Biochemist: The target is a PaaI family thioesterase from an unclassified Amycolatopsis, and the binder is an antibody Fv.

Target: MSTPPPGFVLLESSPFVALVGPIHVNDDGVLGVHVREEHRNTLGTVHGGFLMTLADISAGRTARHAIGEGAVVRTVSSTVDFLSPAAVGSWLEVETTVDRVGRRAVFTSCRVTSAGTTVARASFVLLRSQ

Starting design: VH: QVQLVESGGGVVRPGRSLRLSCAASGFTFSDYGMNWVRQAPGKGLEWVAYIDESSDLIYYRDSVKGRFTISRDDSKNTLYLQMNSLRTEDTAVYYCARELPLSDDPAADVYRLDVWGLGTTVTVSS VL: DIVMTQSPLSLSVTPGEPASISCRSSQSLLDPKGYNLLDWYLQKPGHSPQLLIYLASNRGSGVPDRFSGSGSGTEYTLKISRVEAEDVGVYYCMQTFDSPWTFGQGTKLEIK

Structure prediction before any mutation:
């Protein structure tokens, strides 16, 4: 359907990313996705579970990057606030900040935006294996 | 009574090796993460290395990575620090210390060093 | 690495008088759950360090109530309401927010 904005390239990752995608990424690690009809809820806006999925993918990537090469993490907790609806056909961007790299866990904050409006924000705790 | 006792310090020349031991008693050693902290003569405290309960998570300060190896033997209630390629700047008293988590909020990933050993002296000089 | 800076590095206090030691971090130590990941240790002459204050303001086991800690973010303070002779030693702050875990330079407390 739509060409991603300049600077975004296809994210090749897990089979699940491919299933819910196509998902794109830019040089700053921001994820981007065009919302398709398959992503909508029964109310006609973007499904909350899809927003949670995007945030989890972003959090995992950002956490592994913060730990370094060979990092393994597993999501153990998340909290998501759904602040505004998003429409089918819109472009969503997902950005994660590392709040803390602890002894056993990584703590992250995520924002999902559409045209500058915050659609959702989330917090993730990911358990380190390495 | 909870106790940590280090041993294995000594005087060695640069480039040699030493192995420090920390004998634990009075608590279930296998339940706790452990640290090594050192103190150069007349200087402050410096964290050296960490090992968790399962030896799955191990961290070092950059200046000792590749030279020092922290390990534990829970059947002997003993923590170890293998120090290879010793340098004069490694001269210090070495302490082992037990990590205590928050009992009320263990998921917070918050710890404190509640029990310290007596220390063992390592001197590296030519 | 998070740099911990203590002030003053040395102080002399008359017994019974208060003392105050500052610790500043190069970045915030406030974690996402609202904990300030700053501990204080005391090393008395000839002894190993002992835990004094954890999470900026909680006294360790057996620590007298004349010791108190406060602060948040990048600025932390240890106070002794009335210094006693047994309080002589070197006080260290330590952050556990991020690896490597780092100490301040130490503050030597002496009796006048």
């Amino acid at each position: 359907m739509s060409t991603p904005p300049p600077g975004f390239v296809l994210l090749e990752s897990s089979p699940f990313v491919a299933l819910v995608g196509p998902i794109h990424v830019n040089d700053d690690g921001v994820l981007g996705v065009h919302v398709r009809e398959e992503h909508r809820n029964t109310l006609g806006t973007v499904h909350g579970g899809f927003l949670m999925t995007l945030a989890d993918i972003s959090a995992g990537r950002t956490a592994r990057h913060a730990i370094g090469e060979g990092a393994v993490v597993r999501t153990v907790s998340s909290t998501v606030d759904f602040l505004s609806p998003a429409a089918v056909g819109s472009w969503l961007e997902v950005e994660t900040t590392v709040d803390r790299v602890g002894r056993r866990a990584v703590f992250t904050s995520c924002r999902v935006t559409s045209a500058g409006t915050t659609v959702a924000r989330a917090s993730f705790v990911l358990l380190r294996s390495q | 009574q909870v106790q940590l006792v280090e041993s294995g310090g000594g005087v060695v020349r640069p480039g040699r090796s030493l192995r420090l031991s920390c004998a634990a008693s009075g608590f279930t050693f296998s339940d706790y993460g452990m640290n090594w902290v050192r103190q150069a003569p007349g200087k402050g405290l410096e964290w050296v290395a960490y090992i968790d309960e399962s030896s799955d998570l191990i961290y070092y300060r950059d200046s000792v990575k590749g030279r020092f190896t922290i390990s534990r033997d829970d059947s002997k209630n003993t923590l170890y620090l293998q120090m290879n390629s010793l340098r004069t700047e490694d001269t210090a008293v070495y302490y082992c210390a037990r990590e205590l988590p928050l009992s009320d909020d263990p998921a917070a990933d918050v710890y404190r060093l509640d029990v310290w050993g007596l220390g063992t002296t390592v001197t590296v000089s030519s | 690495d998070i740099v911990m800076t203590q002030s003053p590095l040395s102080l002399s206090v008359t017994p019974g008088e208060p003392a105050s030691i500052s610790c500043r971090s190069s970045q915030s130590l406030l974690d996402p759950k609202g904990y300030n990941l700053l501990d204080w240790y005391l090393q008395k002459p000839g002894h190993s360090p002992q835990l004094l204050i954890y999470l900026a303001s909680n006294r360790g086991s057996g620590v007298p109530d004349r010791f108190s800690g406060s602060g948040s973010g990048t600025e932390y303070t240890l106070k002794i309401s009335r210094v006693e002779a047994e309080d002589v030693g070197v006080y260290y702050c330590m952050q556990t927010f991020d690896s490597p875990w780092t100490f301040g330079q130490g503050t030597k407390l002496e009796i006048k």

With residues numbered sequentially along each chain, how does the antibody sit?

Structural biologist: The structures and binding outcomes here are all computational estimates, and none has been measured. The antibody gathers around the target's Gly102 to Arg104 loop and the neighbouring strands. Target Arg100 pairs with light-chain Asp31, Arg103 with heavy-chain Glu99, and Arg104 with heavy-chain Glu53. Heavy-chain Asp109 lies along the loop, while heavy-chain Leu57 and Tyr59 reach target Arg128.

Biochemist: In the first round, does light-chain Leu37Ile make the binder less sticky?

Structural biologist: No, it is predicted to be about equally sticky, so the starting design remains the incumbent. Both side chains rest against target Arg100 from CDR-L1, suggesting that either isomer can fill the space. Elsewhere, light-chain Asp98 gains a hydrogen bond to the backbone of target Val101, and heavy-chain Tyr111 stops packing against target Arg104.

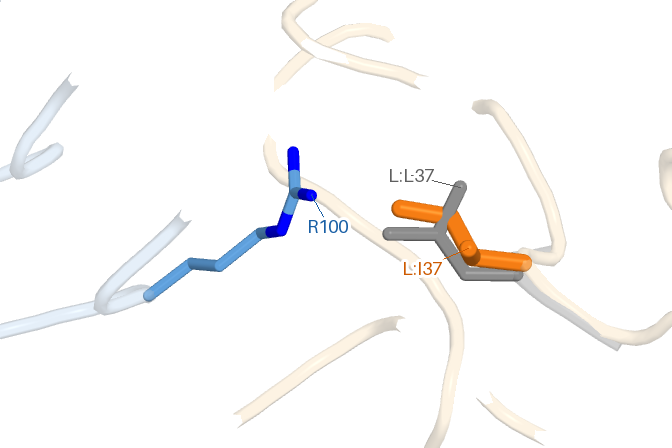
Light-chain Leu37Ile beside target Arg100, with the old side chain gray, the new one orange and the target's residues blue. Dashes in these pictures mark polar contacts in a single prediction; the text counts only contacts that most of the models share.

Biochemist: What does heavy-chain Asp109Gly do to affinity?

Structural biologist: Predicted affinity decreases, and the aspartate stays. From CDR-H3, it hydrogen-bonds to the backbone of target Arg103, Arg104 and Ala105 and lies against Gly102 and Phe107. Glycine only grazes target Arg100. A carboxylate is well suited to accepting bonds from a loop's backbone amides, so removing it probably removes an anchor.

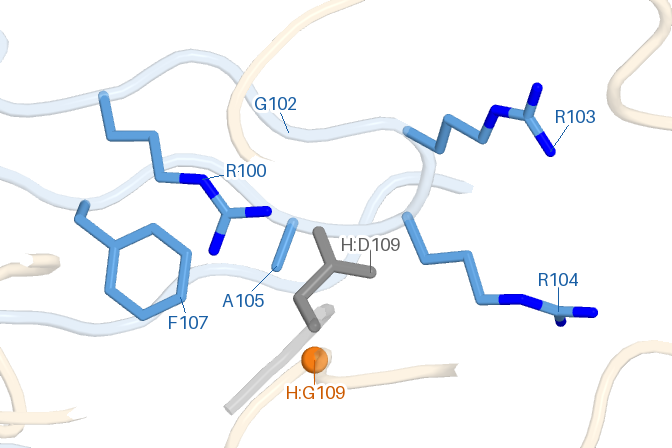
Heavy-chain Asp109Gly with target Arg100, Gly102, Arg103, Arg104, Ala105 and Phe107.

Biochemist: Is heavy-chain Leu100Thr + light-chain Asp98Arg a gain or a loss?

Structural biologist: Seemingly a gain in predicted binding, and this variant becomes the incumbent. Heavy-chain position 100, in CDR-H3, has no lasting target contact before or after, and light-chain position 98, in CDR-L3, only brushes target Val101 either way. The effect may be indirect: heavy-chain Asp109 adds packing and a salt bridge with target Arg100, and heavy-chain Ala107 meets target Val125, although heavy-chain Ala108 loses its backbone bond to Arg100. Neither mutation can be credited alone.

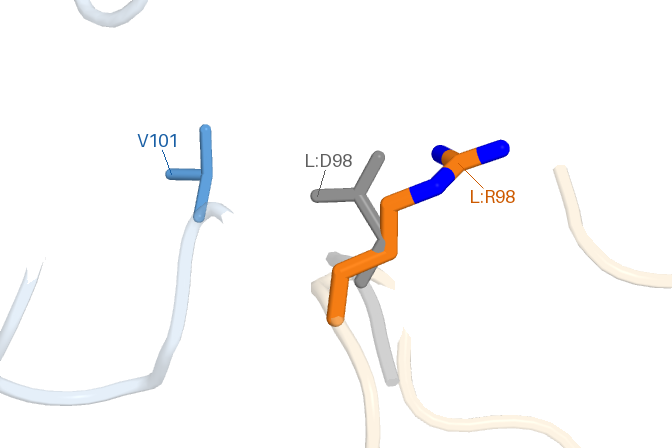
Light-chain Asp98Arg beside target Val101.

Biochemist: Does heavy-chain Glu99Asp affect binding?

Structural biologist: It seems to: predicted binding weakens sharply, so the glutamate is kept. In the incumbent, this CDR-H3 residue forms salt bridges with both target Arg103 and Arg104. Aspartate carries the same charge but is one methylene shorter, so it may fail to reach them. That is only an inference, because the variant cannot be placed reliably on the target.

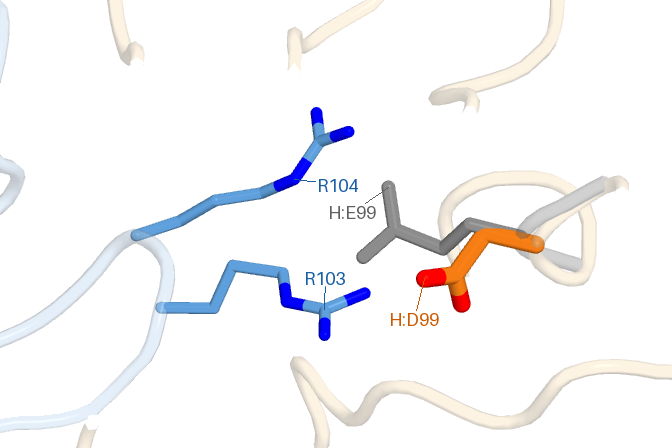
Heavy-chain Glu99Asp laid onto the earlier design's pose, with target Arg103 and Arg104.

Biochemist: How does light-chain Pro32Ala rank against the incumbent?

Structural biologist: Below it in predicted binding, and it is dropped. The CDR-L1 proline nestles against target Asp99, Arg100 and Phe107, whereas alanine holds no consistent contact. Neighbouring light-chain Lys33 also leaves Phe107. The ring probably supplies a packing surface and helps shape the loop.

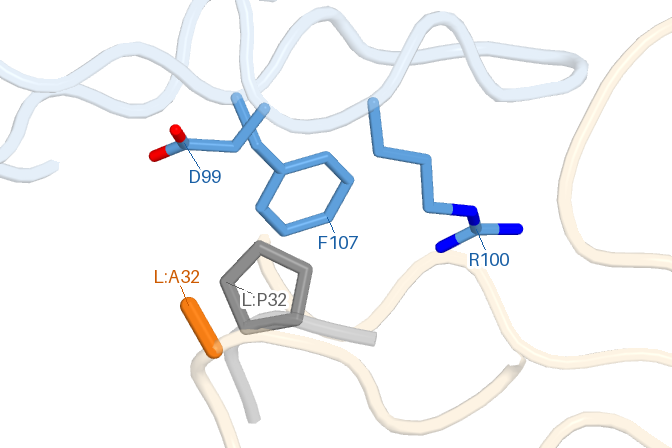
Light-chain Pro32Ala with target Asp99, Arg100 and Phe107.

Biochemist: Does light-chain Leu37Val make it bind better?

Structural biologist: No, it is predicted to bind worse, so leucine stays. Valine scarcely reaches target Arg100, and heavy-chain Asp109 also loses its packing there. Since isoleucine is tolerated and is branched like valine, the missing carbon is the likelier problem.

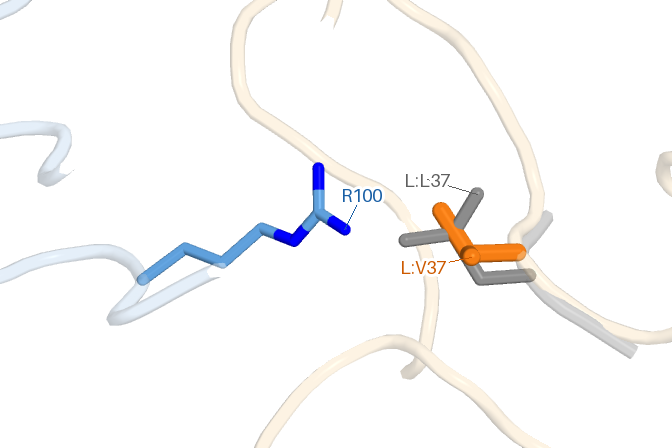
Light-chain Leu37Val beside target Arg100.

Biochemist: With light-chain Arg98Tyr, does the binder become less sticky?

Structural biologist: No, about equally sticky in the prediction, and the incumbent stands. Tyrosine, like arginine, only skims target Val101. Exchanging a positive charge for an aromatic ring appears to matter little when neither engages the target.

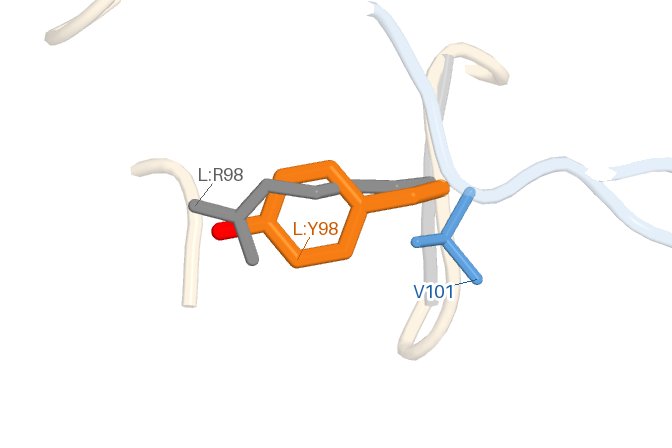
Light-chain Arg98Tyr beside target Val101.

Biochemist: What is the effect of heavy-chain Asp109Gly on affinity in the present incumbent?

Structural biologist: Computed affinity again decreases, and the mutation is set aside. Glycine keeps a backbone hydrogen bond to target Arg100 but loses the salt bridge and the bonds to the backbone of Arg103 and Arg104. Heavy-chain Tyr59 also lets go of target Arg128, and heavy-chain Ala107 of target Val125, so the aspartate may help seat the wider interface.

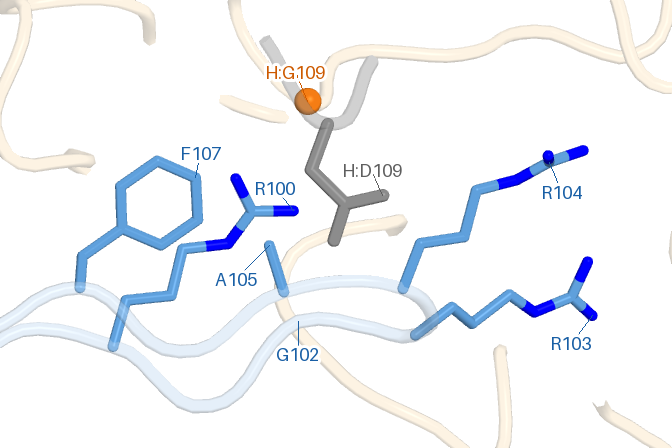
Heavy-chain Asp109Gly with target Arg100, Gly102 to Ala105, and Phe107.

Biochemist: Would you call light-chain Arg98Thr a gain or a loss?

Structural biologist: A predicted gain, giving a new incumbent. Where arginine hardly meets target Val101, threonine hydrogen-bonds to its backbone. A short polar side chain seems to fit here better than arginine or tyrosine. The bond may not be the whole explanation, since aspartate also makes one in the light-chain Leu37Ile variant without a net benefit.

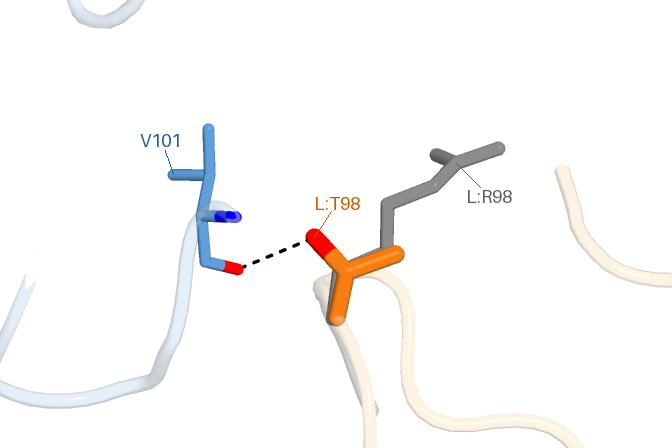
Light-chain Arg98Thr beside target Val101.

Biochemist: Tell me whether heavy-chain Glu53Asp affects binding.

Structural biologist: It doesn't appear to in the prediction, and glutamate is retained. Either acid at this CDR-H2 position forms a salt bridge with target Arg104, though the variant loses the bond from heavy-chain Asp109 to the backbone of target Ala105. This site apparently tolerates a shortening that heavy-chain position 99 does not.

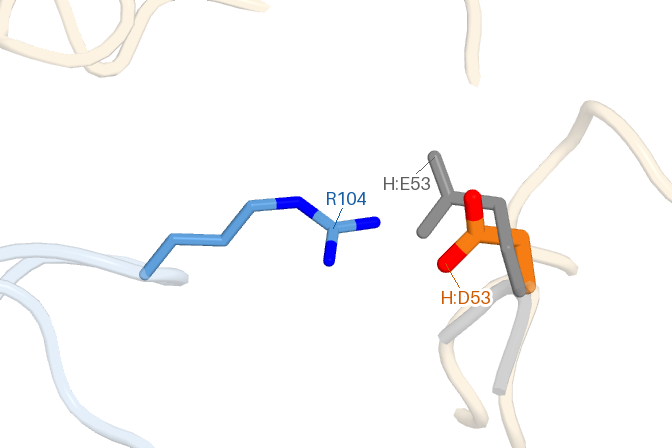
Heavy-chain Glu53Asp beside target Arg104.

Biochemist: Where does light-chain Phe97Gln + Thr98Phe rank?

Structural biologist: Far below the incumbent in predicted binding, so both mutations are discarded. In CDR-L3, Gln97 still lies against target Arg100 but trades the backbone bond to it for bonds to the backbone of target Asp99 and Val101. Phe98 covers all three residues but lacks threonine's hydrogen bond. Heavy-chain Asp109 loses its packing against Arg100, while other contacts appear, including a salt bridge from heavy-chain Asp52 to target Arg104. The contacts don't explain so large a drop, and this round cannot separate the two mutations.

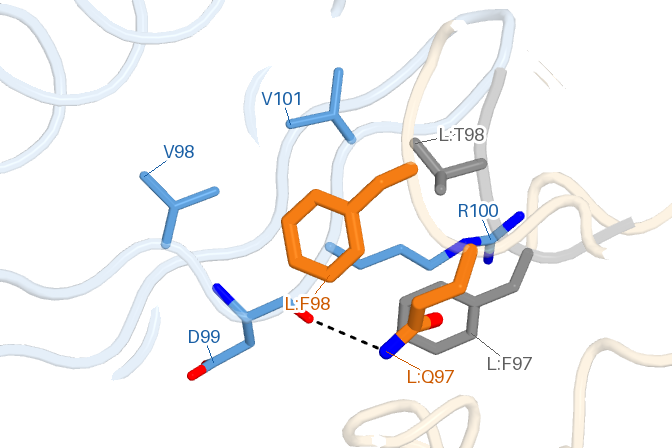
Light-chain Phe97Gln + Thr98Phe with target Val98, Asp99, Arg100 and Val101.

Biochemist: Does light-chain Ser99Asp make it bind better?

Structural biologist: Yes, predicted binding goes up, and this variant takes over as the incumbent. The CDR-L3 serine makes only glancing contact with target Val101, whereas aspartate forms a salt bridge with target Arg103. Heavy-chain Asp109 and Tyr111 stop packing against that arginine, but giving it an acidic partner from each chain plausibly outweighs the loss.

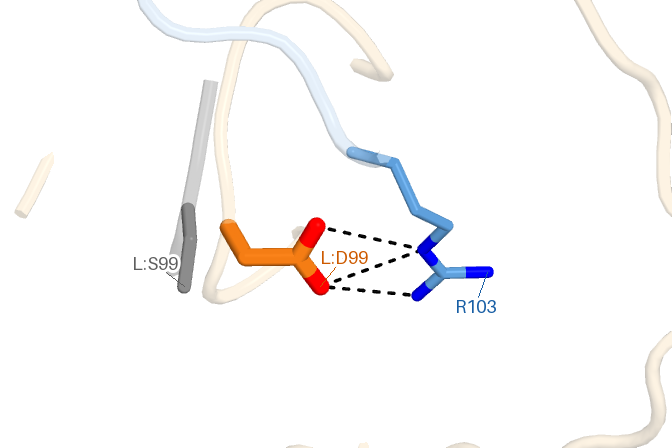
Light-chain Ser99Asp beside target Arg103.

Biochemist: Is the binder less sticky with light-chain Phe97Tyr?

Structural biologist: No, it is modelled as about equally sticky, so phenylalanine stays. Tyrosine preserves the packing and backbone bond with target Arg100 and adds a hydrogen bond to the backbone of target Asp99. That bond may merely repay the cost of taking a hydroxyl out of water.

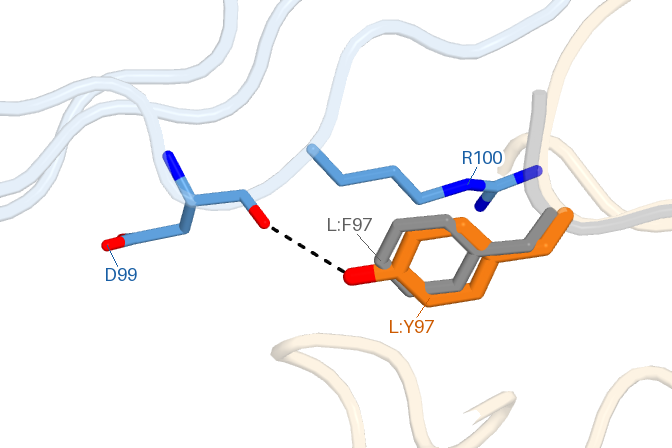
Light-chain Phe97Tyr with target Asp99 and Arg100.

Biochemist: How does affinity respond to heavy-chain Glu99Lys + Tyr111Ala?

Structural biologist: Predicted affinity falls steeply, and the incumbent holds. Lysine puts a positive charge where glutamate pairs with target Arg103 and Arg104, and alanine removes a CDR-H3 tyrosine that packs against and hydrogen-bonds to Arg104. Charge repulsion is a reasonable suspect, but the variant has no trustworthy modelled position, and neither mutation is tested alone.

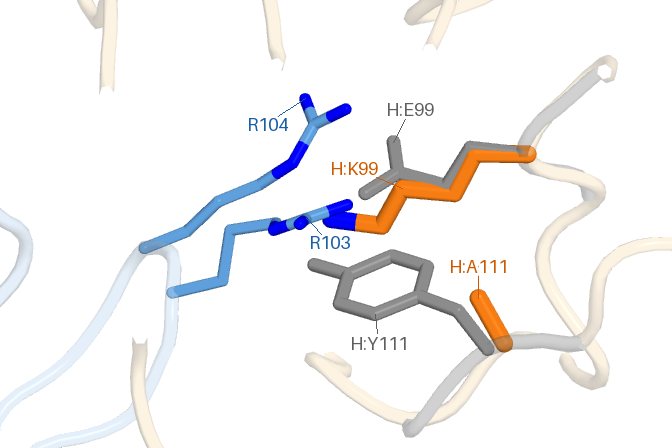
Heavy-chain Glu99Lys + Tyr111Ala laid onto the earlier design's pose, with target Arg103 and Arg104.

Biochemist: Is heavy-chain Tyr111Asn + light-chain Trp101Tyr a gain or a loss?

Structural biologist: Seemingly neither; predicted binding is a wash, and the pair is not carried forward. Asparagine gives up tyrosine's hydrogen bond and most of its contact with target Arg104. In CDR-L3, tyrosine rests against target Arg103 as tryptophan does. Heavy-chain Pro106 gains contact with target Leu127, while light-chain Lys33 loses target Phe107. Heavy-chain Tyr111 thus looks replaceable, at least in this pairing.

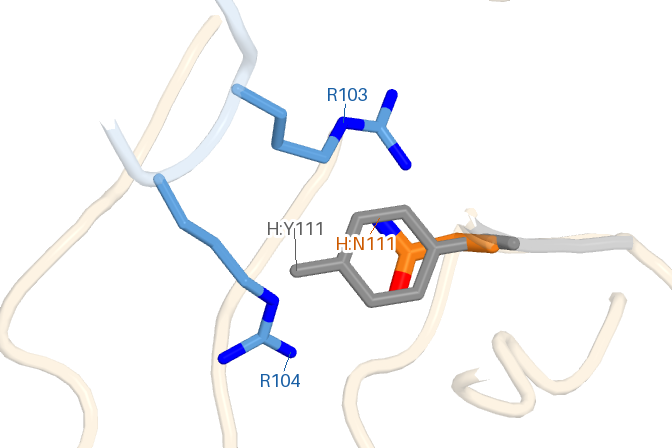
Heavy-chain Tyr111Asn with target Arg103 and Arg104.

Biochemist: Which design comes out best overall?

Structural biologist: The one that differs from the start by heavy-chain Leu100Thr + light-chain Asp98Thr + light-chain Ser99Asp. It is predicted to bind far better than the starting design, and its interface is modelled with confidence.

Final design: VH: QVQLVESGGGVVRPGRSLRLSCAASGFTFSDYGMNWVRQAPGKGLEWVAYIDESSDLIYYRDSVKGRFTISRDDSKNTLYLQMNSLRTEDTAVYYCARETPLSDDPAADVYRLDVWGLGTTVTVSS VL: DIVMTQSPLSLSVTPGEPASISCRSSQSLLDPKGYNLLDWYLQKPGHSPQLLIYLASNRGSGVPDRFSGSGSGTEYTLKISRVEAEDVGVYYCMQTFTDPWTFGQGTKLEIK

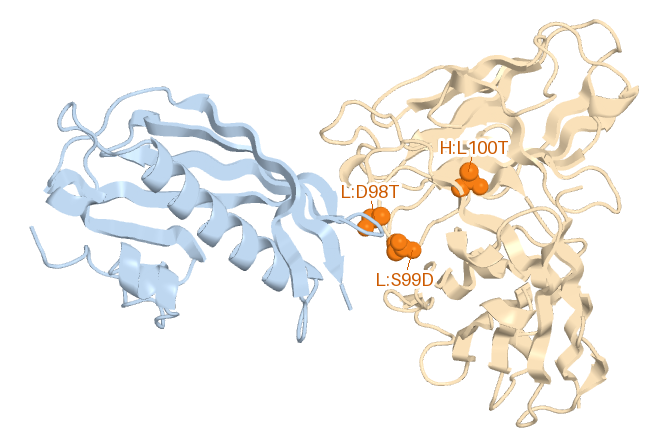
The whole final complex, with the target pale blue, the binder pale orange and the side chains that differ from the start as orange spheres.

Biochemist: What does this target want from a binder?

Structural biologist: The predictions favor well-placed acids around target Arg100, Arg103 and Arg104. On the heavy chain, that means glutamate at 99 to bridge Arg103 and Arg104, aspartate at 109 to hold the loop backbone and Arg100, and either acid at 53. On the light chain, they favor aspartate at 99 facing Arg103 and threonine at 98 beside the backbone of target Val101.

Around target Arg100, they favor close packing from the light chain: proline at 32, leucine or isoleucine at 37, and phenylalanine or tyrosine at 97. They disfavor shortening heavy-chain Glu99, removing the heavy-chain Asp109 side chain, and trimming light-chain Pro32 or Leu37. They also weigh heavily against the pairs heavy-chain Glu99Lys + Tyr111Ala and light-chain Phe97Gln + Thr98Phe.